How can a small protein grip a surface where oily side chains lie among acids and bases? It must cover the nonpolar patches without stranding charges away from water. That is the problem posed by a largely helical site on the small subunit of an archaeal acetolactate synthase.

Target sequence: MEREHVLVALVEDEPGVMQRISGMFTRRHFNIDTISVGHTEKEGISRMTITFWGDDKKAEQIIKQLNRIIEVIKVMKMDRDSIQRELALIKLNTSDAAVRREIIEYTNIFRAKIVDVGKDSMIVEVTGDPDKVDAFVKLVTPFGIKELAVAGMTAMNRGSKPQGNGK

Starting design, an 89-residue minibinder: SGKKYVILVYKHKRTGKFYIHLVVLPEEVYEEAEEKGESPYPDDEMLKVSDIETGQEFTIPAGKLKLVFVAELTEKQFERVKALLKARR

All structures and outcomes here are computed, not measured, with each design judged at its predicted interface. Mutations are always in the binder, and residues numbered above 100 belong to the target.

Problem: The binder's Tyr5, on strand 1, hydrogen-bonds to the target's Asp131 and Asp134 and also lies against Ala135 and Lys138. What does Y5T do?

Solution: It is predicted to diminish binding. No reliable pose emerges, but threonine is plausibly too short to replace the ring and its distant hydroxyl.

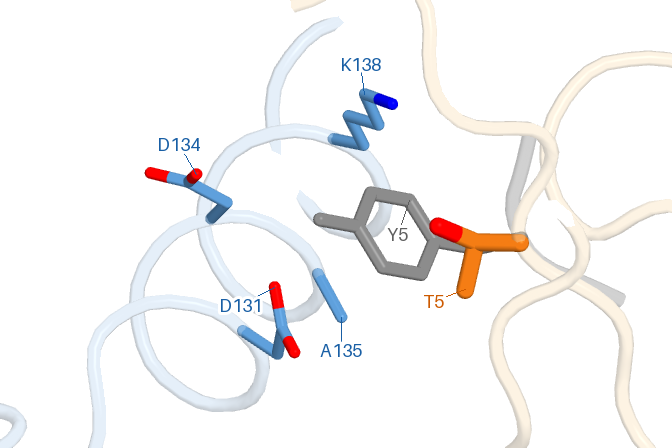
Y5T beside Asp131, Asp134, Ala135 and Lys138, with the old side chain gray, the new one orange and target residues blue. Only one of the repeated predictions is pictured each time, with dashes for its possible hydrogen bonds; the description keeps to bonds found in a majority of the models.

Problem: How does Y5H fare, putting a different polar ring where tyrosine meets those aspartates?

Solution: The calculation disfavors it. The binder's placement is again uncertain, so there are no contacts to explain the loss.

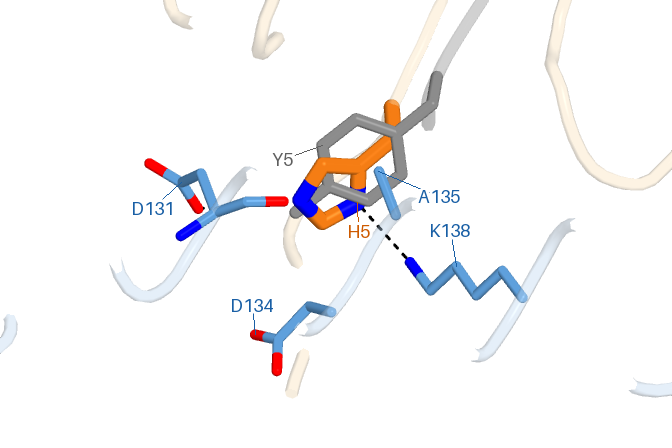
Y5H with the target's Asp131, Asp134, Ala135 and Lys138.

Problem: Leu84, on helix 2, rests against Tyr106 and Phe143, while Met46, on strand 3, has no lasting target contact. What follows from M46L/L84M?

Solution: The modelled interface improves, making this the best design so far. Met84 keeps Tyr106 and trades Phe143 for Glu102 and Glu105, while Leu46 stays out of contact. Flexible methionine may suit this partly polar patch, though neither mutation is tested alone.

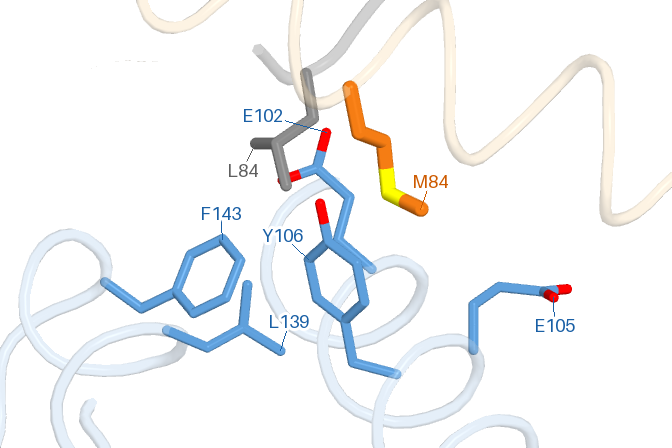
L84M with the target's Glu102, Glu105, Tyr106, Leu139 and Phe143.

Problem: Glu53, in a binder loop, leans on Lys138. What is the effect of E53L?

Solution: It is expected to reduce affinity. Leucine still touches Lys138, but probably gives up a loose attraction between opposite charges and is less comfortable near water.

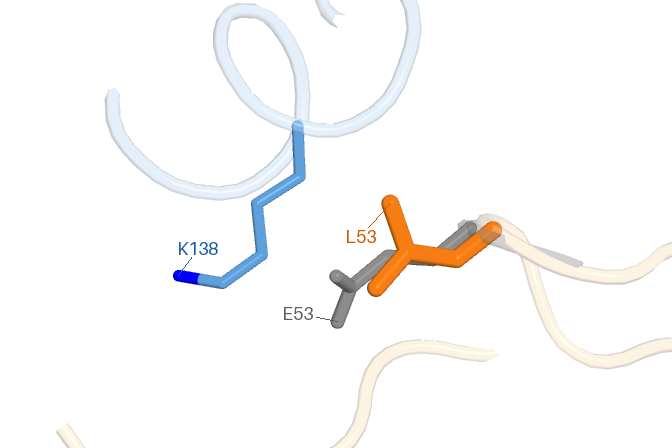
E53L with the target's Lys138.

Problem: With M46L/L84M in place, Tyr5 still bonds to both aspartates. What does Y5H do in this setting?

Solution: It is predicted to be deleterious. His5 hydrogen-bonds to Asp131 and Lys138 but loses Asp134. Among other adjustments, Glu53 gains a salt bridge to Lys138 and Leu22 leaves Phe110. The new polar contacts apparently do not repay the losses.

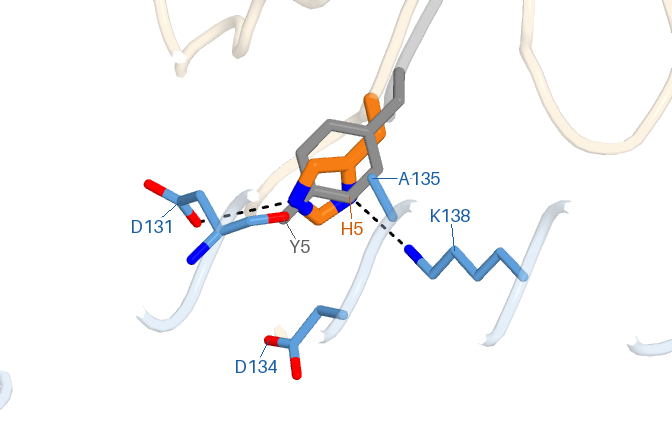
Y5H near the target's Asp131, Asp134, Ala135 and Lys138.

Problem: Met84 lies along Glu102, Glu105 and Tyr106, and Lys48, on strand 3, has no regular target partner. How does K48E/M84F compare?

Solution: The modelled interface deteriorates. Phe84 meets the same residues and Glu48 finds no partner, so the contacts leave the cause open.

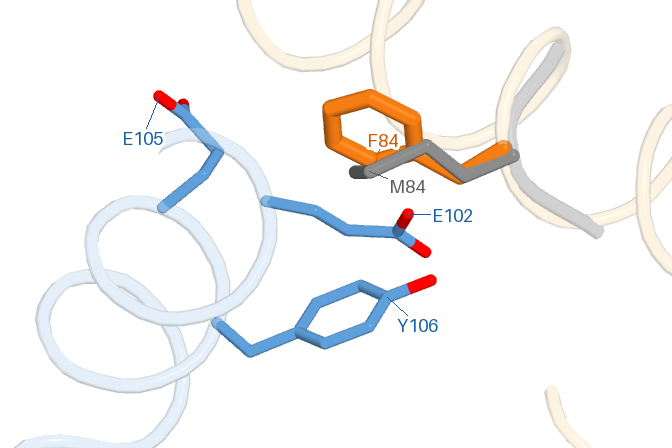
M84F with the target's Glu102, Glu105 and Tyr106.

Problem: Val81, a helical turn from Met84, touches Ile109. What happens when V81L/M84F enlarges both?

Solution: This mutant is disfavored by the calculation. Leu81 contacts Tyr106 instead of Ile109, and Phe84 keeps Glu102 and Tyr106 but loses Glu105. The larger side chains may crowd each other around Tyr106.

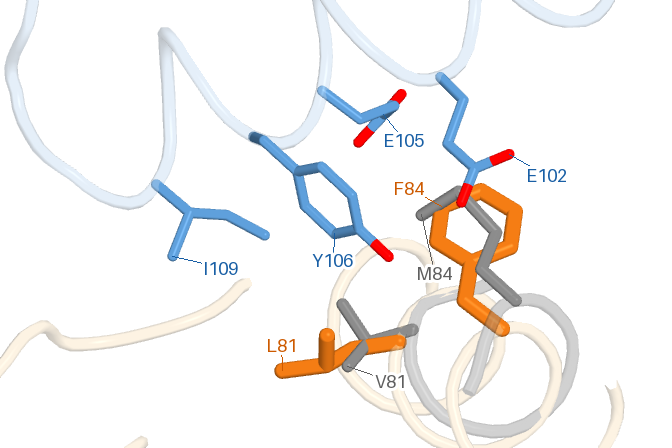
V81L/M84F with the target's Glu102, Glu105, Tyr106 and Ile109.

Problem: Phe69, on strand 5, covers Ile109, Phe110, Arg111 and Lys132. What does F69M bring?

Solution: Binding is predicted to diminish. Met69 retains only Phe110 and Arg111, and Ile20 loses Phe110, although Val70 gains a backbone hydrogen bond to Arg111. Methionine seems to surrender packing without adequate compensation.

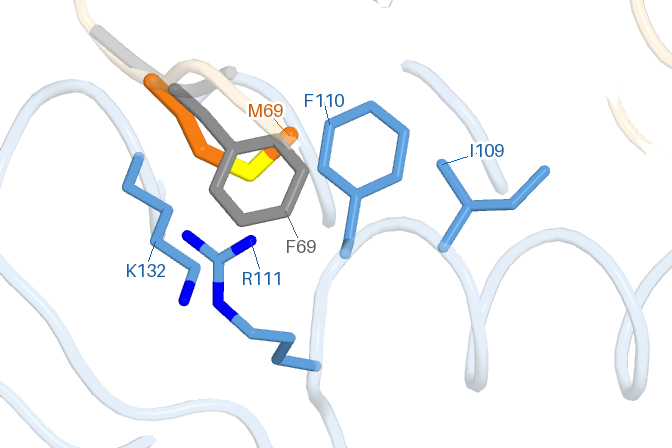
F69M with the target's Ile109, Phe110, Arg111 and Lys132.

Problem: What comes of E53Q/M84F, which replaces the acid beside Lys138 and the methionine on Glu102, Glu105 and Tyr106?

Solution: The pair is expected to reduce affinity. Both positions keep their partners, so the lost charge or the stiffer ring could be responsible. Every mutant containing M84F is disfavored, but none isolates it.

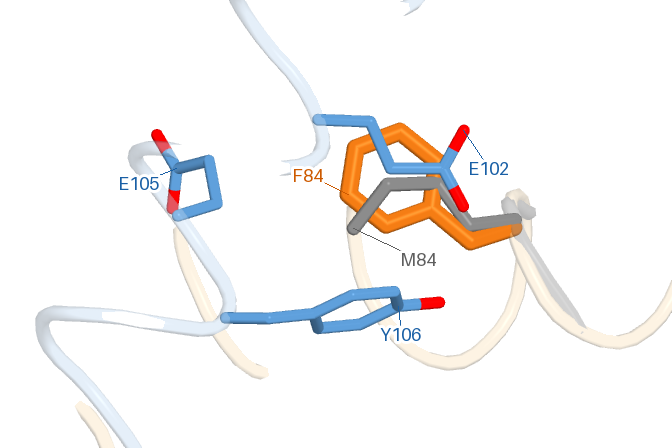
M84F beside the target's Glu102, Glu105 and Tyr106.

Problem: Ile7, on strand 1, only grazes Phe110. How does I7T fare?

Solution: It is predicted to be strongly deleterious. Thr7 makes no persistent target contact. So light a touch hardly explains so large a loss; perhaps isoleucine also supports the binder's fold or the nonpolar surface facing Phe110.

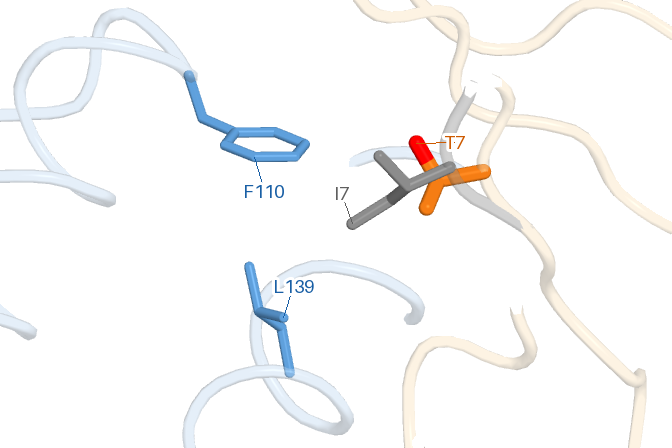
I7T with the target's Phe110 and Leu139.

Problem: F69D puts a short acid in place of the ring that contacts Ile109, Phe110, Arg111 and Lys132. What results?

Solution: It is predicted to boost binding greatly, and becomes the best design so far. Asp69 forms a salt bridge with Lys132, and the binder shifts. Val9 now meets Phe110 and Lys11 pairs with Asp131, while Lys3 and Tyr5 lose their bonds to that aspartate. The gain probably reflects both the new seating and a charge pair that neither phenylalanine nor methionine can offer.

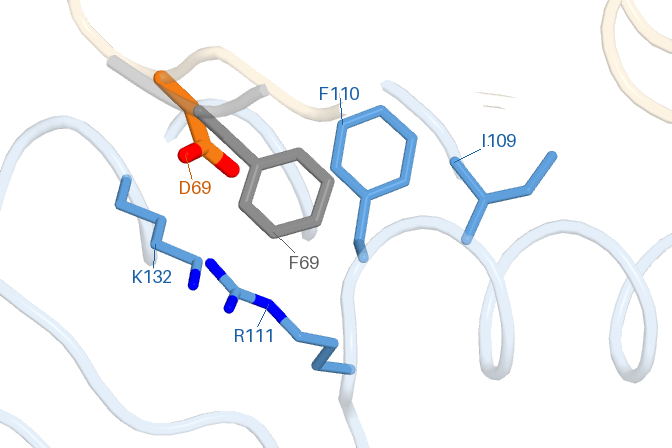
F69D with the target's Ile109, Phe110, Arg111 and Lys132.

Problem: In the design now carrying Asp69, Glu35 on helix 1 has no stable contact with the target. What does E35K do?

Solution: It is predicted to be neutral. Lys35 also lacks a partner, which probably explains the tolerance. A salt bridge appears between Arg80 and Glu105 without evident benefit.

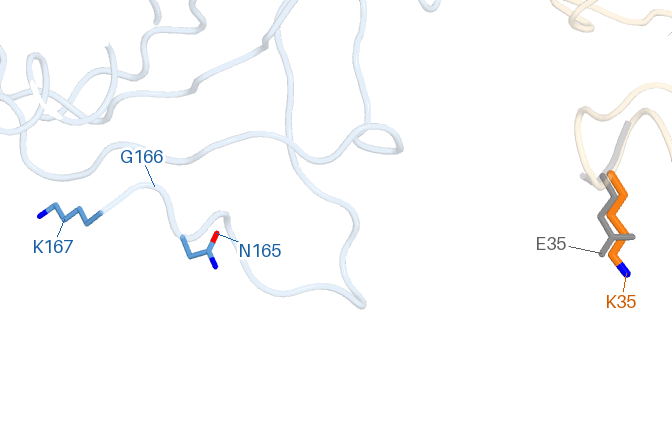
E35K with the target's Asn165, Gly166 and Lys167.

Problem: Lys11, on strand 1, and Lys66, on strand 5, both form salt bridges with Asp131. What about K11R/K66Y?

Solution: Expected affinity is about the same, and the pair is not kept. Arg11 bridges Asp131 and Asp134, Tyr66 hydrogen-bonds to Asp131, and Gln77 leaves Ile109. Gains and losses may simply cancel.

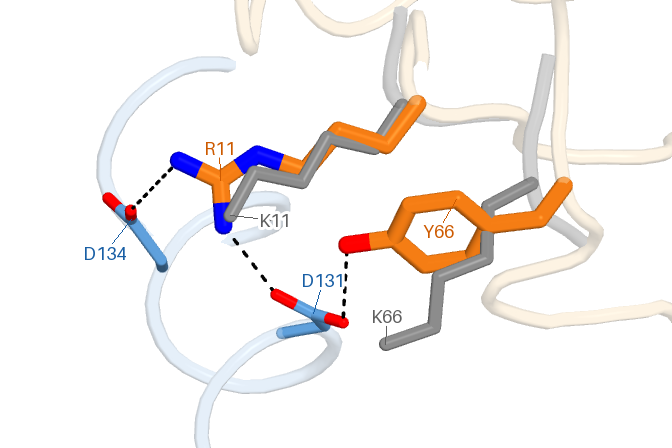
K11R/K66Y with the target's Asp131 and Asp134.

Problem: Glu53 still rests against Lys138. What happens when E53R reverses its charge?

Solution: The calculation shows no clear preference, so glutamate stays. Arg53 touches Lys138, and Arg80 pairs with Glu105. Any advantage of an acid here may belong to the earlier pose, or the position may just prefer a charged, well-hydrated side chain.

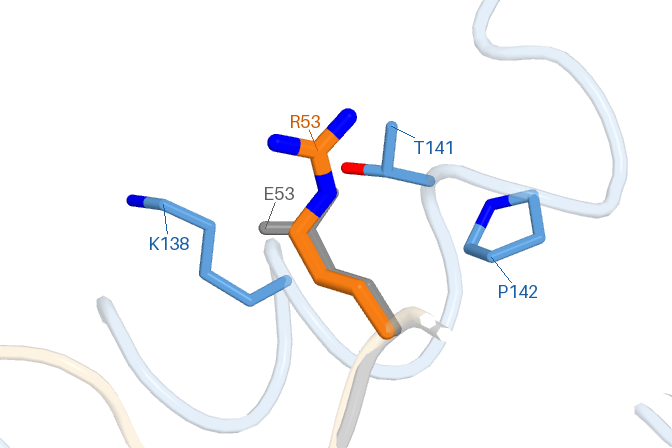
E53R with the target's Lys138, Thr141 and Pro142.

Problem: M84R places a positive charge where methionine contacts Glu102, Glu105 and Tyr106. How does it compare?

Solution: The predicted effect is neutral, and methionine is retained. Arg84 and Arg80 form salt bridges with Glu105, as does Arg88 with Glu102. However, positions 81 and 84 lose Tyr106 and Gln77 loses Ile109, suggesting an even trade of packing for charge pairing.

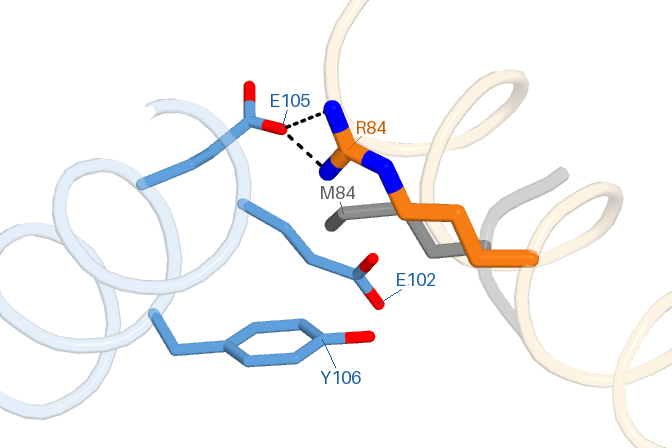
M84R with the target's Glu102, Glu105 and Tyr106.

Problem: Asp69 pairs with Lys132, while Arg80, on helix 2, brushes Glu102 and Glu105. What does reversing both charges with D69K/R80D do?

Solution: The modelled interface deteriorates. Lys69 reaches Phe110 and hydrogen-bonds to the backbone of Ile109, but the Lys132 bridge is gone, and Asp80 sits close to the similarly charged Glu105. Either mutation could account for the decline.

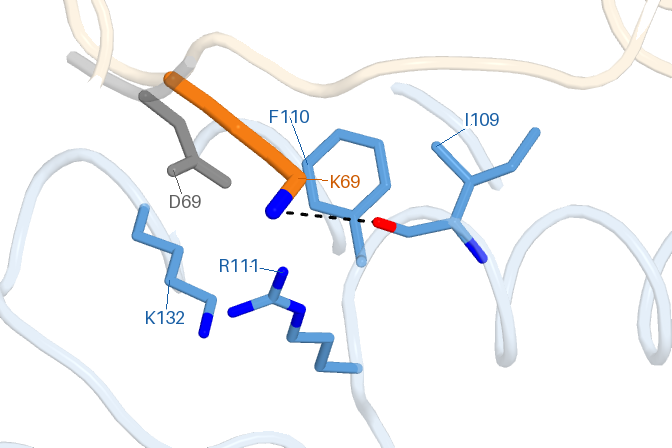
D69K with the target's Ile109, Phe110, Arg111 and Lys132.

The best design overall is M46L/F69D/L84M, which has a confidently modelled interface and is strongly favored over the start by the calculation.

Its sequence: SGKKYVILVYKHKRTGKFYIHLVVLPEEVYEEAEEKGESPYPDDELLKVSDIETGQEFTIPAGKLKLVDVAELTEKQFERVKAMLKARR

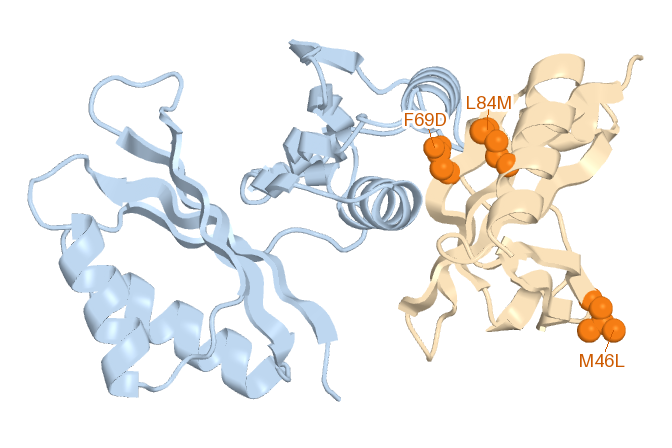
The final complex, with the target pale blue, the binder pale orange and the side chains of M46L/F69D/L84M as orange spheres.

Against this target, the predictions favor nonpolar packing bordered by matched charges. The binder's Ile7 and Val9 cover Phe110, Leu73 and Gln77 meet Ile109, and Phe18 and Ile52 lie over Ala135 and Lys138. On helix 2, Val81 and flexible Met84 contact Tyr106, while Arg88 hydrogen-bonds to the backbone of Leu139. An acid at position 69 pairs with Lys132, and lysines at 11 and 66 answer Asp131, although arginine and tyrosine together serve about as well. Positions 53 and 84 also tolerate arginine.

The calculations argue against threonine at 7, methionine at 69, enlarging 81 and 84 together, and reversing the charges at 69 and 80 together. In the earlier pose, they also disfavor leucine at 53 and smaller replacements for Tyr5. Extra salt bridges bring no predicted gain when they come at the expense of packing around Tyr106 and Ile109 on the part of helix 2.